# Antibody substitutions against a Parabacteroides RelE/ParE protein

Our target is a RelE/ParE family plasmid stabilization system protein from Parabacteroides.

Target sequence: MRVIWQESVQCDIETAFLEGLARFGEKVAKRFFVHIWDYDSRLAAFPYMGKVECFLSGSSKEYRSLVVHNHYKLIYRVSEEEDTVYVVALWDTRRNPQDMDAGLSDDRE

Starting antibody Fv, numbered sequentially along its heavy (H:) and light (L:) chains: VH: EVQLVQSGAEVKKPGESLKISCKGSGYTSTYFRMSWVRQMPGKGLEWMGFIYPRTSAINYAPSFQGQVTISADKSISTAYLQWSSLKASDTAMYYCARGRHMSISTANISWGQGTLVTVSS VL: DIQMTQSPSSLSASVGDRVTITCRASQSVFFLSAWYQQKPGKAPKLLIYASDLLASGVPSRFSGSGSGTDFTLTISSLQPEDFATYYCQQSFKYPRTFGQGTKVEIK

Modelled complex:
Amino acid sequence: MRVIWQESVQCDIETAFLEGLARFGEKVAKRFFVHIWDYDSRLAAFPYMGKVECFLSGSSKEYRSLVVHNHYKLIYRVSEEEDTVYVVALWDTRRNPQDMDAGLSDDRE
Amino acid sequence: EVQLVQSGAEVKKPGESLKISCKGSGYTSTYFRMSWVRQMPGKGLEWMGFIYPRTSAINYAPSFQGQVTISADKSISTAYLQWSSLKASDTAMYYCARGRHMSISTANISWGQGTLVTVSS
Amino acid sequence: DIQMTQSPSSLSASVGDRVTITCRASQSVFFLSAWYQQKPGKAPKLLIYASDLLASGVPSRFSGSGSGTDFTLTISSLQPEDFATYYCQQSFKYPRTFGQGTKVEIK
């Protein structure tokens, strides 16, 4: 299955990476980069590995989540019709989960 | 993997306009920044700029700003490079390329086959 | 702009030789460097990204190292298909910049 990372997600990952680089150094930032890259292939092979996200159950689409870091999870959906996984948010788990729906970047229904 | 197919070779005279294309396979090509790279005969690679087709965000290398126009038509997953008035010094091979994910860390994993542009009187 | 300077500009080597190509950035790019191989008449091919990560399908005789300003591409045992031009690139800032290239020729 193909995996598509929405642009806002890519920007958020870049911001988190630069933050990690500035605060914790190159080794930590590179580990984060390689770790996120692994999810591209993992989601391609196992699109349903994340749990259904209960804070988005009122949405017309079924979203799933994966914890990928201490305080980050990926929010994504699977389109079987398109044979594609859409990664729609890098969510900071320290934020209020009631705000999650407004934080998604989903450019298709 | 995304495949990038470029338009065919062009032979032009100075002062003529030209628009060359790079088509990505499928709709997924709109989620990646598309770069253009010039290679003058016997010379190295020069990064010209990128476009992000979804937002039409564009970034030019300073030496190419105002010299070429980068554009895209996301409905057909195609990026363009165009000149309003070609010069003999525009004779080069032009590649389109795209990275993987995460814009800061992207290396170009997919390259088009190249479009040779020859400008001579 | 971040200047990338390769050394040497060309080299001659025999099959089986260990080949080392260096690249220096004018300012730190951390680990955000890449290496490409280009054969005559062909598009460049990604070999190494993030300074030392091997691209898919690239033989293990290719390796990368370095961080900050100094980066190295190594071919542990040169093969006939490795005679090509090699380019480094930084992917830290826009504009992206390439080194001037290193031509590896058969001796």

Every structure and every verdict on binding here comes from computation, not measurement.

## H:R100P and H:H101Q

We begin in CDR-H3, where H:R100P with H:H101Q is predicted to be roughly neutral. Proline gives up the salt bridge to target D40. Glutamine trades histidine's contacts with W37 and D40 for a hydrogen bond to E14. Those D40 contacts seem replaceable, and the starting antibody remains our working design.

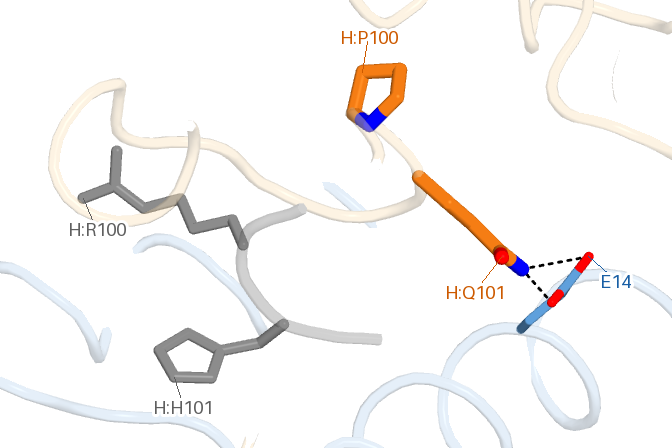
H:R100P and H:H101Q with target E14; close-ups show old side chains gray, new ones orange and target residues blue. Each close-up shows one of several predicted models, with close polar atoms joined by dashes; the text goes by what most predictions agree on, which may be fewer bonds.

## H:R54W, H:S105K and L:Y49F

With H:R54W, H:S105K and L:Y49F, computed binding goes down. In CDR-H2, tryptophan lies against target D106 and D107 but cannot keep arginine's salt bridge. H:K105 reaches W37 as well as F33, while framework position L:49 loses its faint contact with W37. H:S103's hydrogen bond to E14 also disappears, so the added packing may not repay the polar losses.

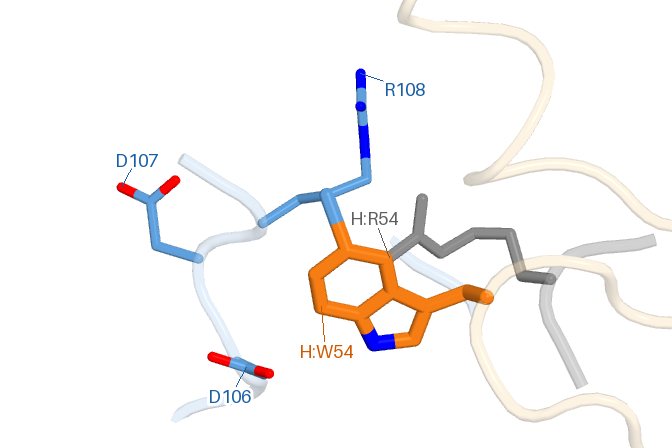
H:R54W beside target D106, D107 and R108.

## L:F30R and L:F31Y

In CDR-L1, L:F30R and L:F31Y are predicted to weaken binding greatly. Originally, L:F30 rests on target L21 and E26, while L:F31 nestles among F17, E26, A29, K30 and F33, its backbone hydrogen-bonding to E26. The candidate cannot be placed reliably. Added polarity may suit this partly hydrophobic patch poorly.

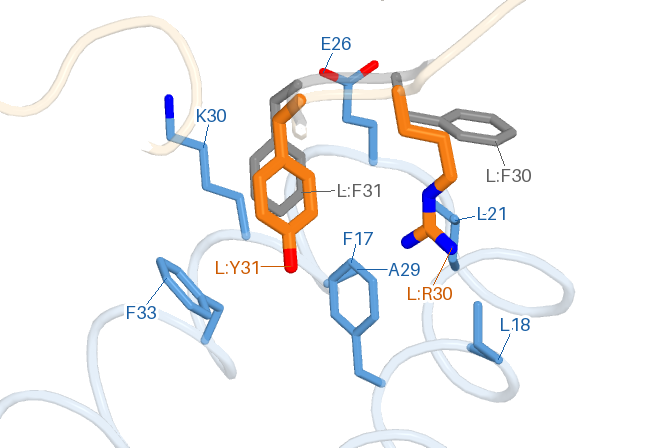
L:F30R and L:F31Y with target F17, L21, E26, K30 and F33.

## H:R33E and H:R100F

Predicted affinity is lower for H:R33E with H:R100F. Phenylalanine exchanges the salt bridge to target D40 for packing against W5, Q10 and W37. Neither residue at H:33, in CDR-H1, makes lasting contact, although reversing its charge near an acidic surface could be costly. The H:R54 bridge to D107 and L:L32's contact with F17 also go.

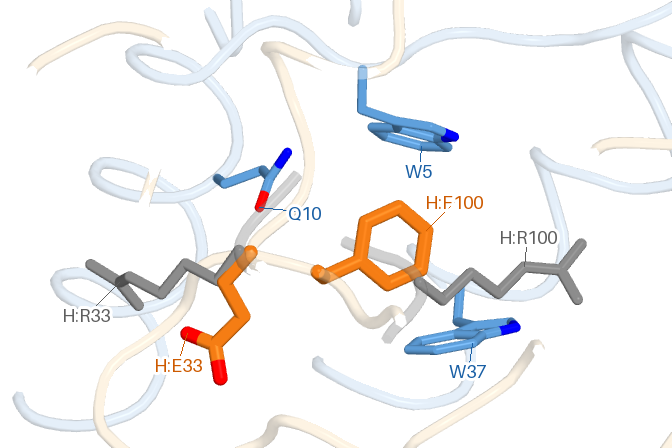
H:R100F and H:R33E with target W5, Q10 and W37.

## H:Y52D, L:F31H and L:Y49K

The modelled interface deteriorates sharply under H:Y52D, L:F31H and L:Y49K, leaving no dependable binding geometry. H:Y52, in CDR-H2, normally leans on target E7, which an aspartate might repel. Histidine puts a smaller, more polar ring beside F17 and F33, and lysine adds charge near W37. Any of these could contribute.

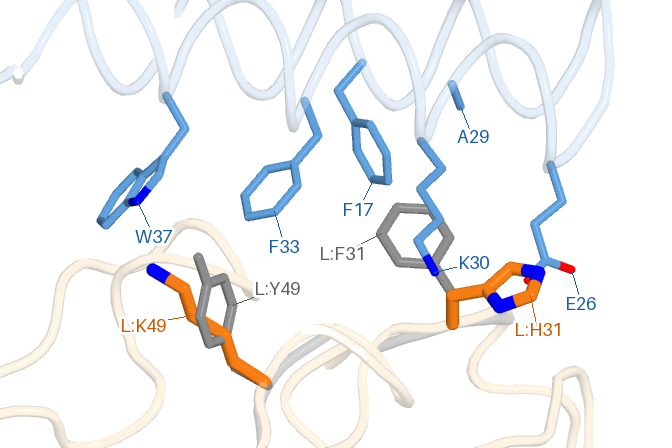
L:F31H and L:Y49K with target F17, K30, F33 and W37.

## H:Y52I, L:F31Y and L:Y49F

At the same positions, H:Y52I, L:F31Y and L:Y49F are predicted to be strongly deleterious. The candidate's placement is again uncertain, although no charge is added. Isoleucine removes the ring against target E7, and L:49 only grazes W37 to begin with. Our suspicion falls increasingly on L:31.

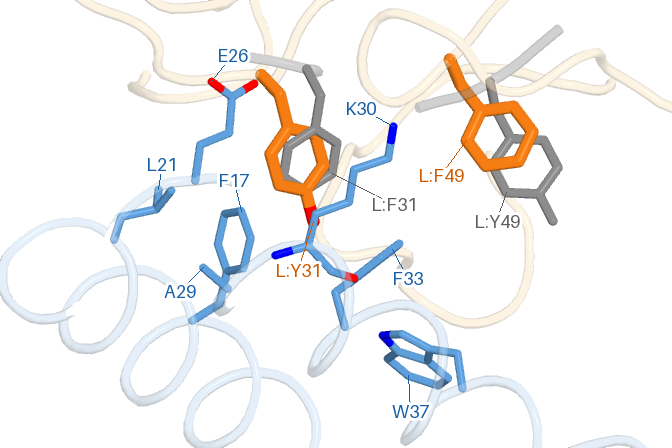
L:F31Y and L:Y49F with target F17, E26, F33 and W37.

## L:L32R and L:D52Y

Computed binding goes down steeply with L:L32R and L:D52Y, and no convincing complex emerges. Arginine replaces the CDR-L1 leucine that covers target F17, while tyrosine removes the CDR-L2 charge that pairs with K30. Both chemical matches are disturbed together, so we cannot apportion the cost.

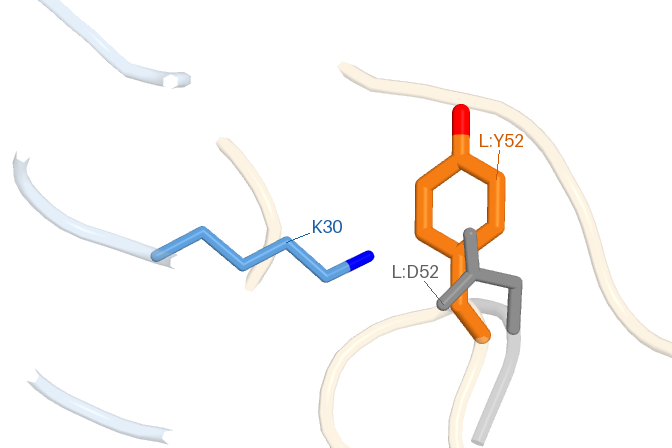
L:D52Y beside target K30.

## H:S103Y, H:I104G and L:F31N

For H:S103Y, H:I104G and L:F31N, predicted affinity is much lower, and the new contacts are unresolved. In CDR-H3, a bulky ring replaces the serine bonded to target E14, and glycine removes the side chain against E14 and F17. Asparagine takes another hydrophobic partner from F17, plausibly leaving it poorly covered.

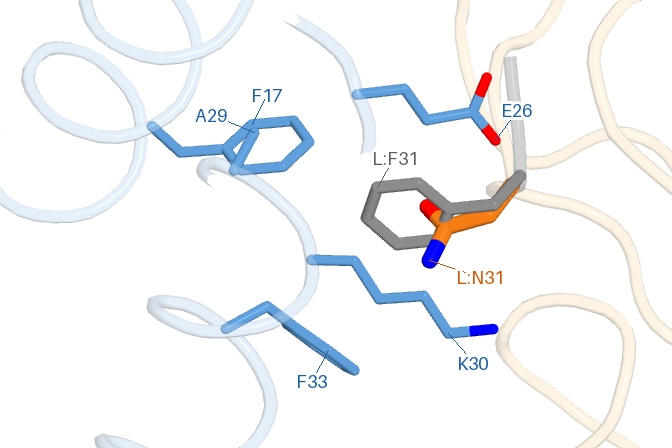
L:F31N with target F17, E26, A29, K30 and F33.

## H:R54H, L:F31Y and L:F92P

Combining H:R54H, L:F31Y and L:F92P is predicted to weaken binding severely. We get no trustworthy arrangement of the partners. Histidine is unlikely to preserve the salt bridge to target D107, and proline could reshape CDR-L3, where L:F92 just brushes L18. Tyrosine at L:31 is once more a suspect.

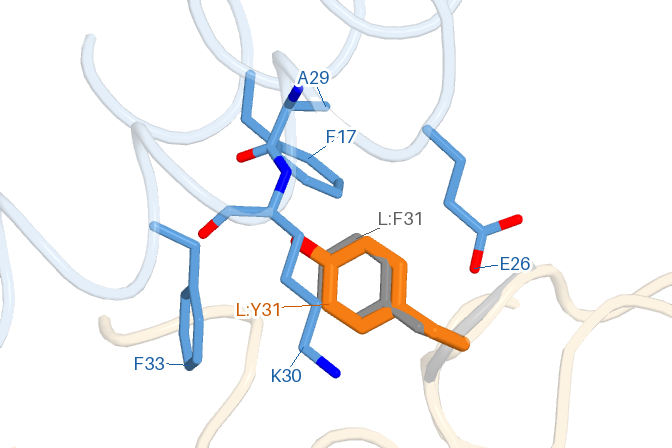
L:F31Y among target F17, E26, A29, K30 and F33.

## H:T55N and L:F31Y

H:T55N with L:F31Y is also predicted to be highly deleterious, with the antibody's position left uncertain. H:T55, in CDR-H2, has only a glancing contact with target E7, making this our clearest evidence about L:31. Perhaps its snug site has no room for a hydroxyl, although L:F31Y is never tested alone.

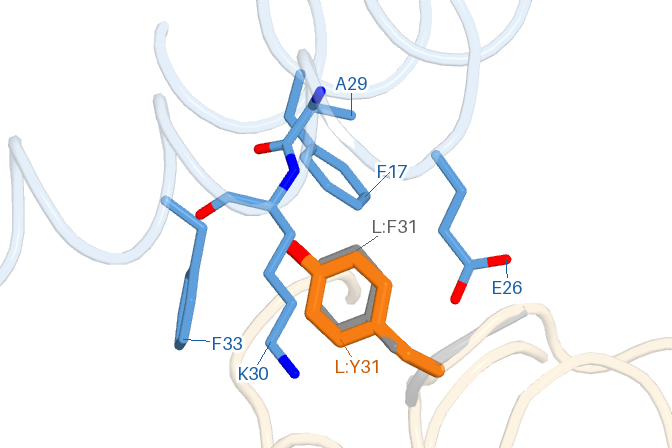
L:F31Y with target F17, A29, F33 and their neighbors.

## H:Y52R and L:F31Y

With H:Y52R and L:F31Y, the modelled interface deteriorates drastically. Arginine could in principle pair with target E7, but no reliable structure shows whether it does. Tyrosine, histidine and asparagine at L:31 all accompany large predicted losses, suggesting a need for the nonpolar ring. We still hold the starting antibody.

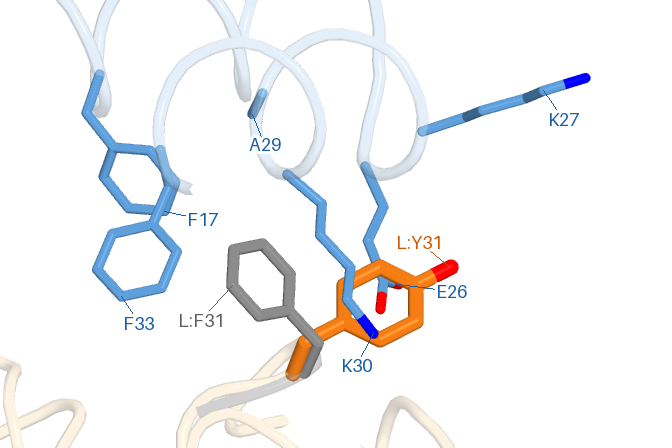
L:F31Y with target F17, E26, K27, K30 and F33.

## H:M34I and H:I104P

Computed binding goes up with H:M34I and H:I104P, and this candidate becomes the working design. The antibody shifts: where isoleucine met target E14 and F17, proline now lies against F33 and W37. Proline may steady CDR-H3 while presenting its ring to these aromatics. H:34, in CDR-H1, makes no sustained contact before or after, but could act indirectly.

H:Y27 gains a hydrogen bond to E82, and H:Y52 gains one to D107. Meanwhile, H:R54 releases D107, H:H101 leaves W37, and H:S103 loses its bond to E14.

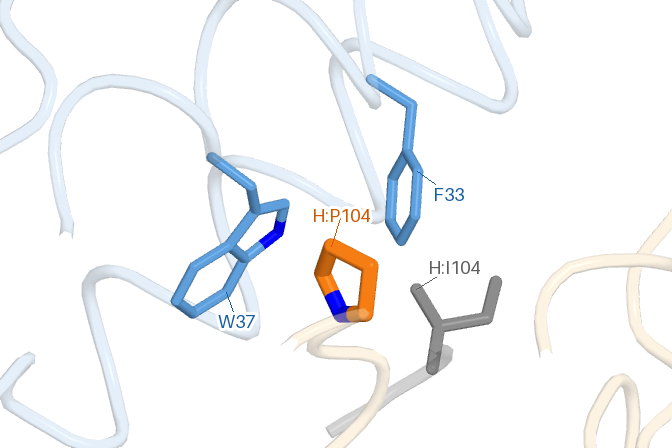
H:I104P beside target F33 and W37.

## H:R33H, H:R100Y and H:M102F

On this new background, H:R33H, H:R100Y and H:M102F are predicted to strengthen binding, and we carry all three forward. H:R33, which since the shift forms a salt bridge with target E7, gives way to a hydrogen-bonding histidine. Tyrosine at H:100 drops arginine's links to D40 and the V3 backbone, keeps Q10 and W37, and both packs against W5 and hydrogen-bonds to its backbone.

Phenylalanine at H:102 retains methionine's contacts with E14, F17 and F33, adds I13, and bonds through its backbone to Q10. Elsewhere, H:Y31 gains Q6, while H:Y52 releases D107 and H:Y27 loses a hydrogen bond to Y86. Fuller aromatic packing may explain the gain, though no substitution is isolated.

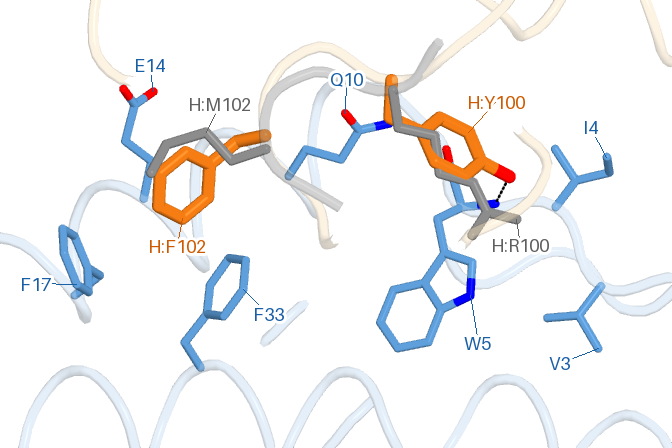
H:M102F and H:R100Y with target W5, Q10, E14, F17 and F33.

## H:Y100P and H:S103L

Predicted affinity is far lower after H:Y100P and H:S103L, and the complex is poorly defined. Proline cannot reproduce tyrosine's reach to target W5, and leucine may crowd W37, where serine now sits. Proline at H:100 appeared in our neutral first candidate, so its effect probably depends on the surrounding loop.

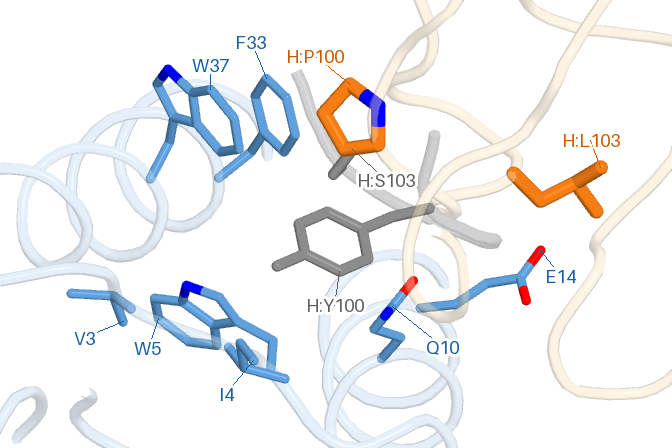
H:Y100P and H:S103L with target W5, Q10, F33 and W37.

## H:T28S and H:H33W

In CDR-H1, H:T28S with H:H33W is predicted to be deleterious. Serine keeps threonine's contact with target I4 and adds a hydrogen bond to Y86. Tryptophan lies against E7 and Q10 but loses histidine's hydrogen bond to E7. That glutamate may prefer a compact polar partner, and we keep the working design.

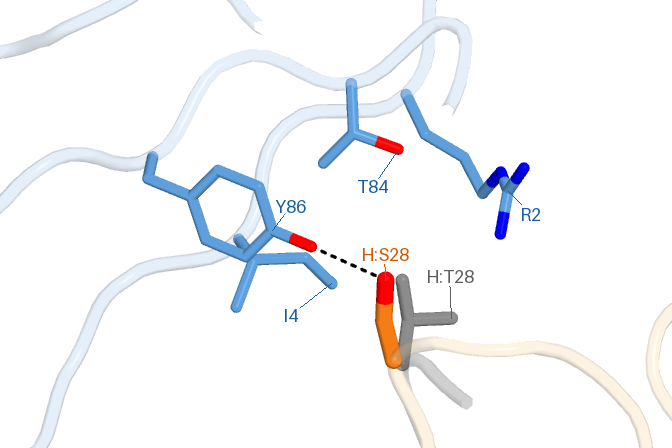
H:T28S with target R2, I4, T84 and Y86.

## H:R54K, H:H101Q and L:L53K

Computed binding goes down markedly with H:R54K, H:H101Q and L:L53K. H:K54 reaches target D106, where arginine now has no lasting partner, and L:K53 in CDR-L2 presses closer to V34. Glutamine, however, only skims Q10 and E14, whereas histidine hydrogen-bonds to both and packs against E7. H:T28 also leaves I4. Histidine's role since the shift may explain why H:H101Q seemed tolerable earlier.

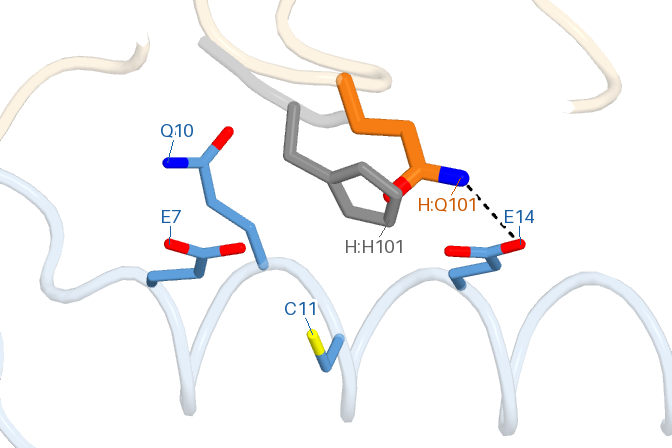
H:H101Q with target E7, Q10, C11 and E14.

## H:Y100H and H:S103R

The modelled interface deteriorates greatly with H:Y100H and H:S103R. The shorter histidine keeps target W37 but loses Q10 and W5, including the backbone hydrogen bond. Arginine abandons serine's contact with W37 and only grazes Q10, suggesting a poor fit. H:Y27 gains R2, evidently without making up the difference.

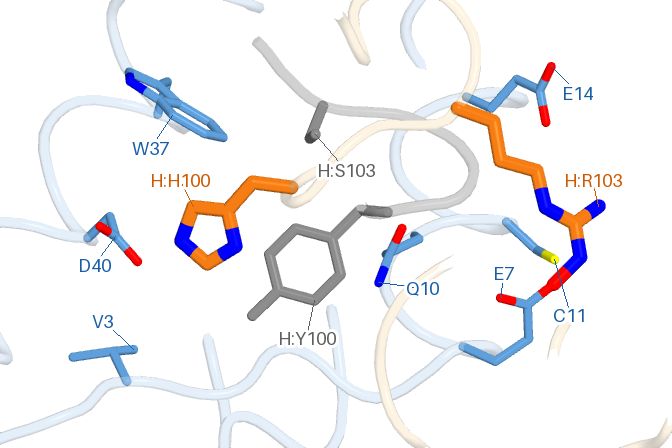
H:Y100H and H:S103R with target Q10, E14, W37 and D40.

## What this target asks of a binder

Our best design overall carries H:R33H, H:M34I, H:R100Y, H:M102F and H:I104P. Its predicted affinity is far higher than at the start, with moderate confidence in the modelled interface.

Final sequence: VH: EVQLVQSGAEVKKPGESLKISCKGSGYTSTYFHISWVRQMPGKGLEWMGFIYPRTSAINYAPSFQGQVTISADKSISTAYLQWSSLKASDTAMYYCARGYHFSPSTANISWGQGTLVTVSS VL: DIQMTQSPSSLSASVGDRVTITCRASQSVFFLSAWYQQKPGKAPKLLIYASDLLASGVPSRFSGSGSGTDFTLTISSLQPEDFATYYCQQSFKYPRTFGQGTKVEIK

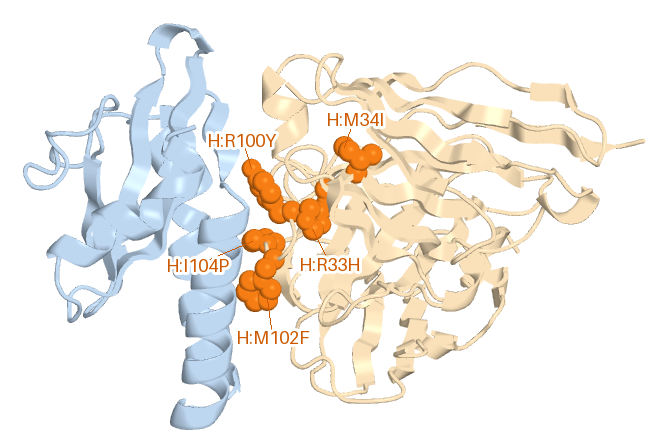
The final complex, with the target pale blue, the binder pale orange and substituted side chains as orange spheres.

The predictions favor covering the target's aromatic residues with closely fitting rings: H:Y100 against W5 and W37, H:F102 against F17 and F33, and H:P104 against F33 and W37, with a small serine at H:103. Around these, histidines at H:33 and H:101 hydrogen-bond to E7 and E14, while H:T28, H:Y31 and H:F32 cover I4.

On the light chain, they favor keeping nonpolar L:F30, L:F31 and L:L32 over L21, F17 and F33, with acidic L:D52 opposite K30. The heavy chain's salt bridges to D40 and D107 appear dispensable.

They argue against polar replacements at L:31, even tyrosine, against bulk at H:103, and against shortening H:Y100 or replacing H:H101 in the final loop. Because every candidate combines substitutions, each of these preferences remains an inference.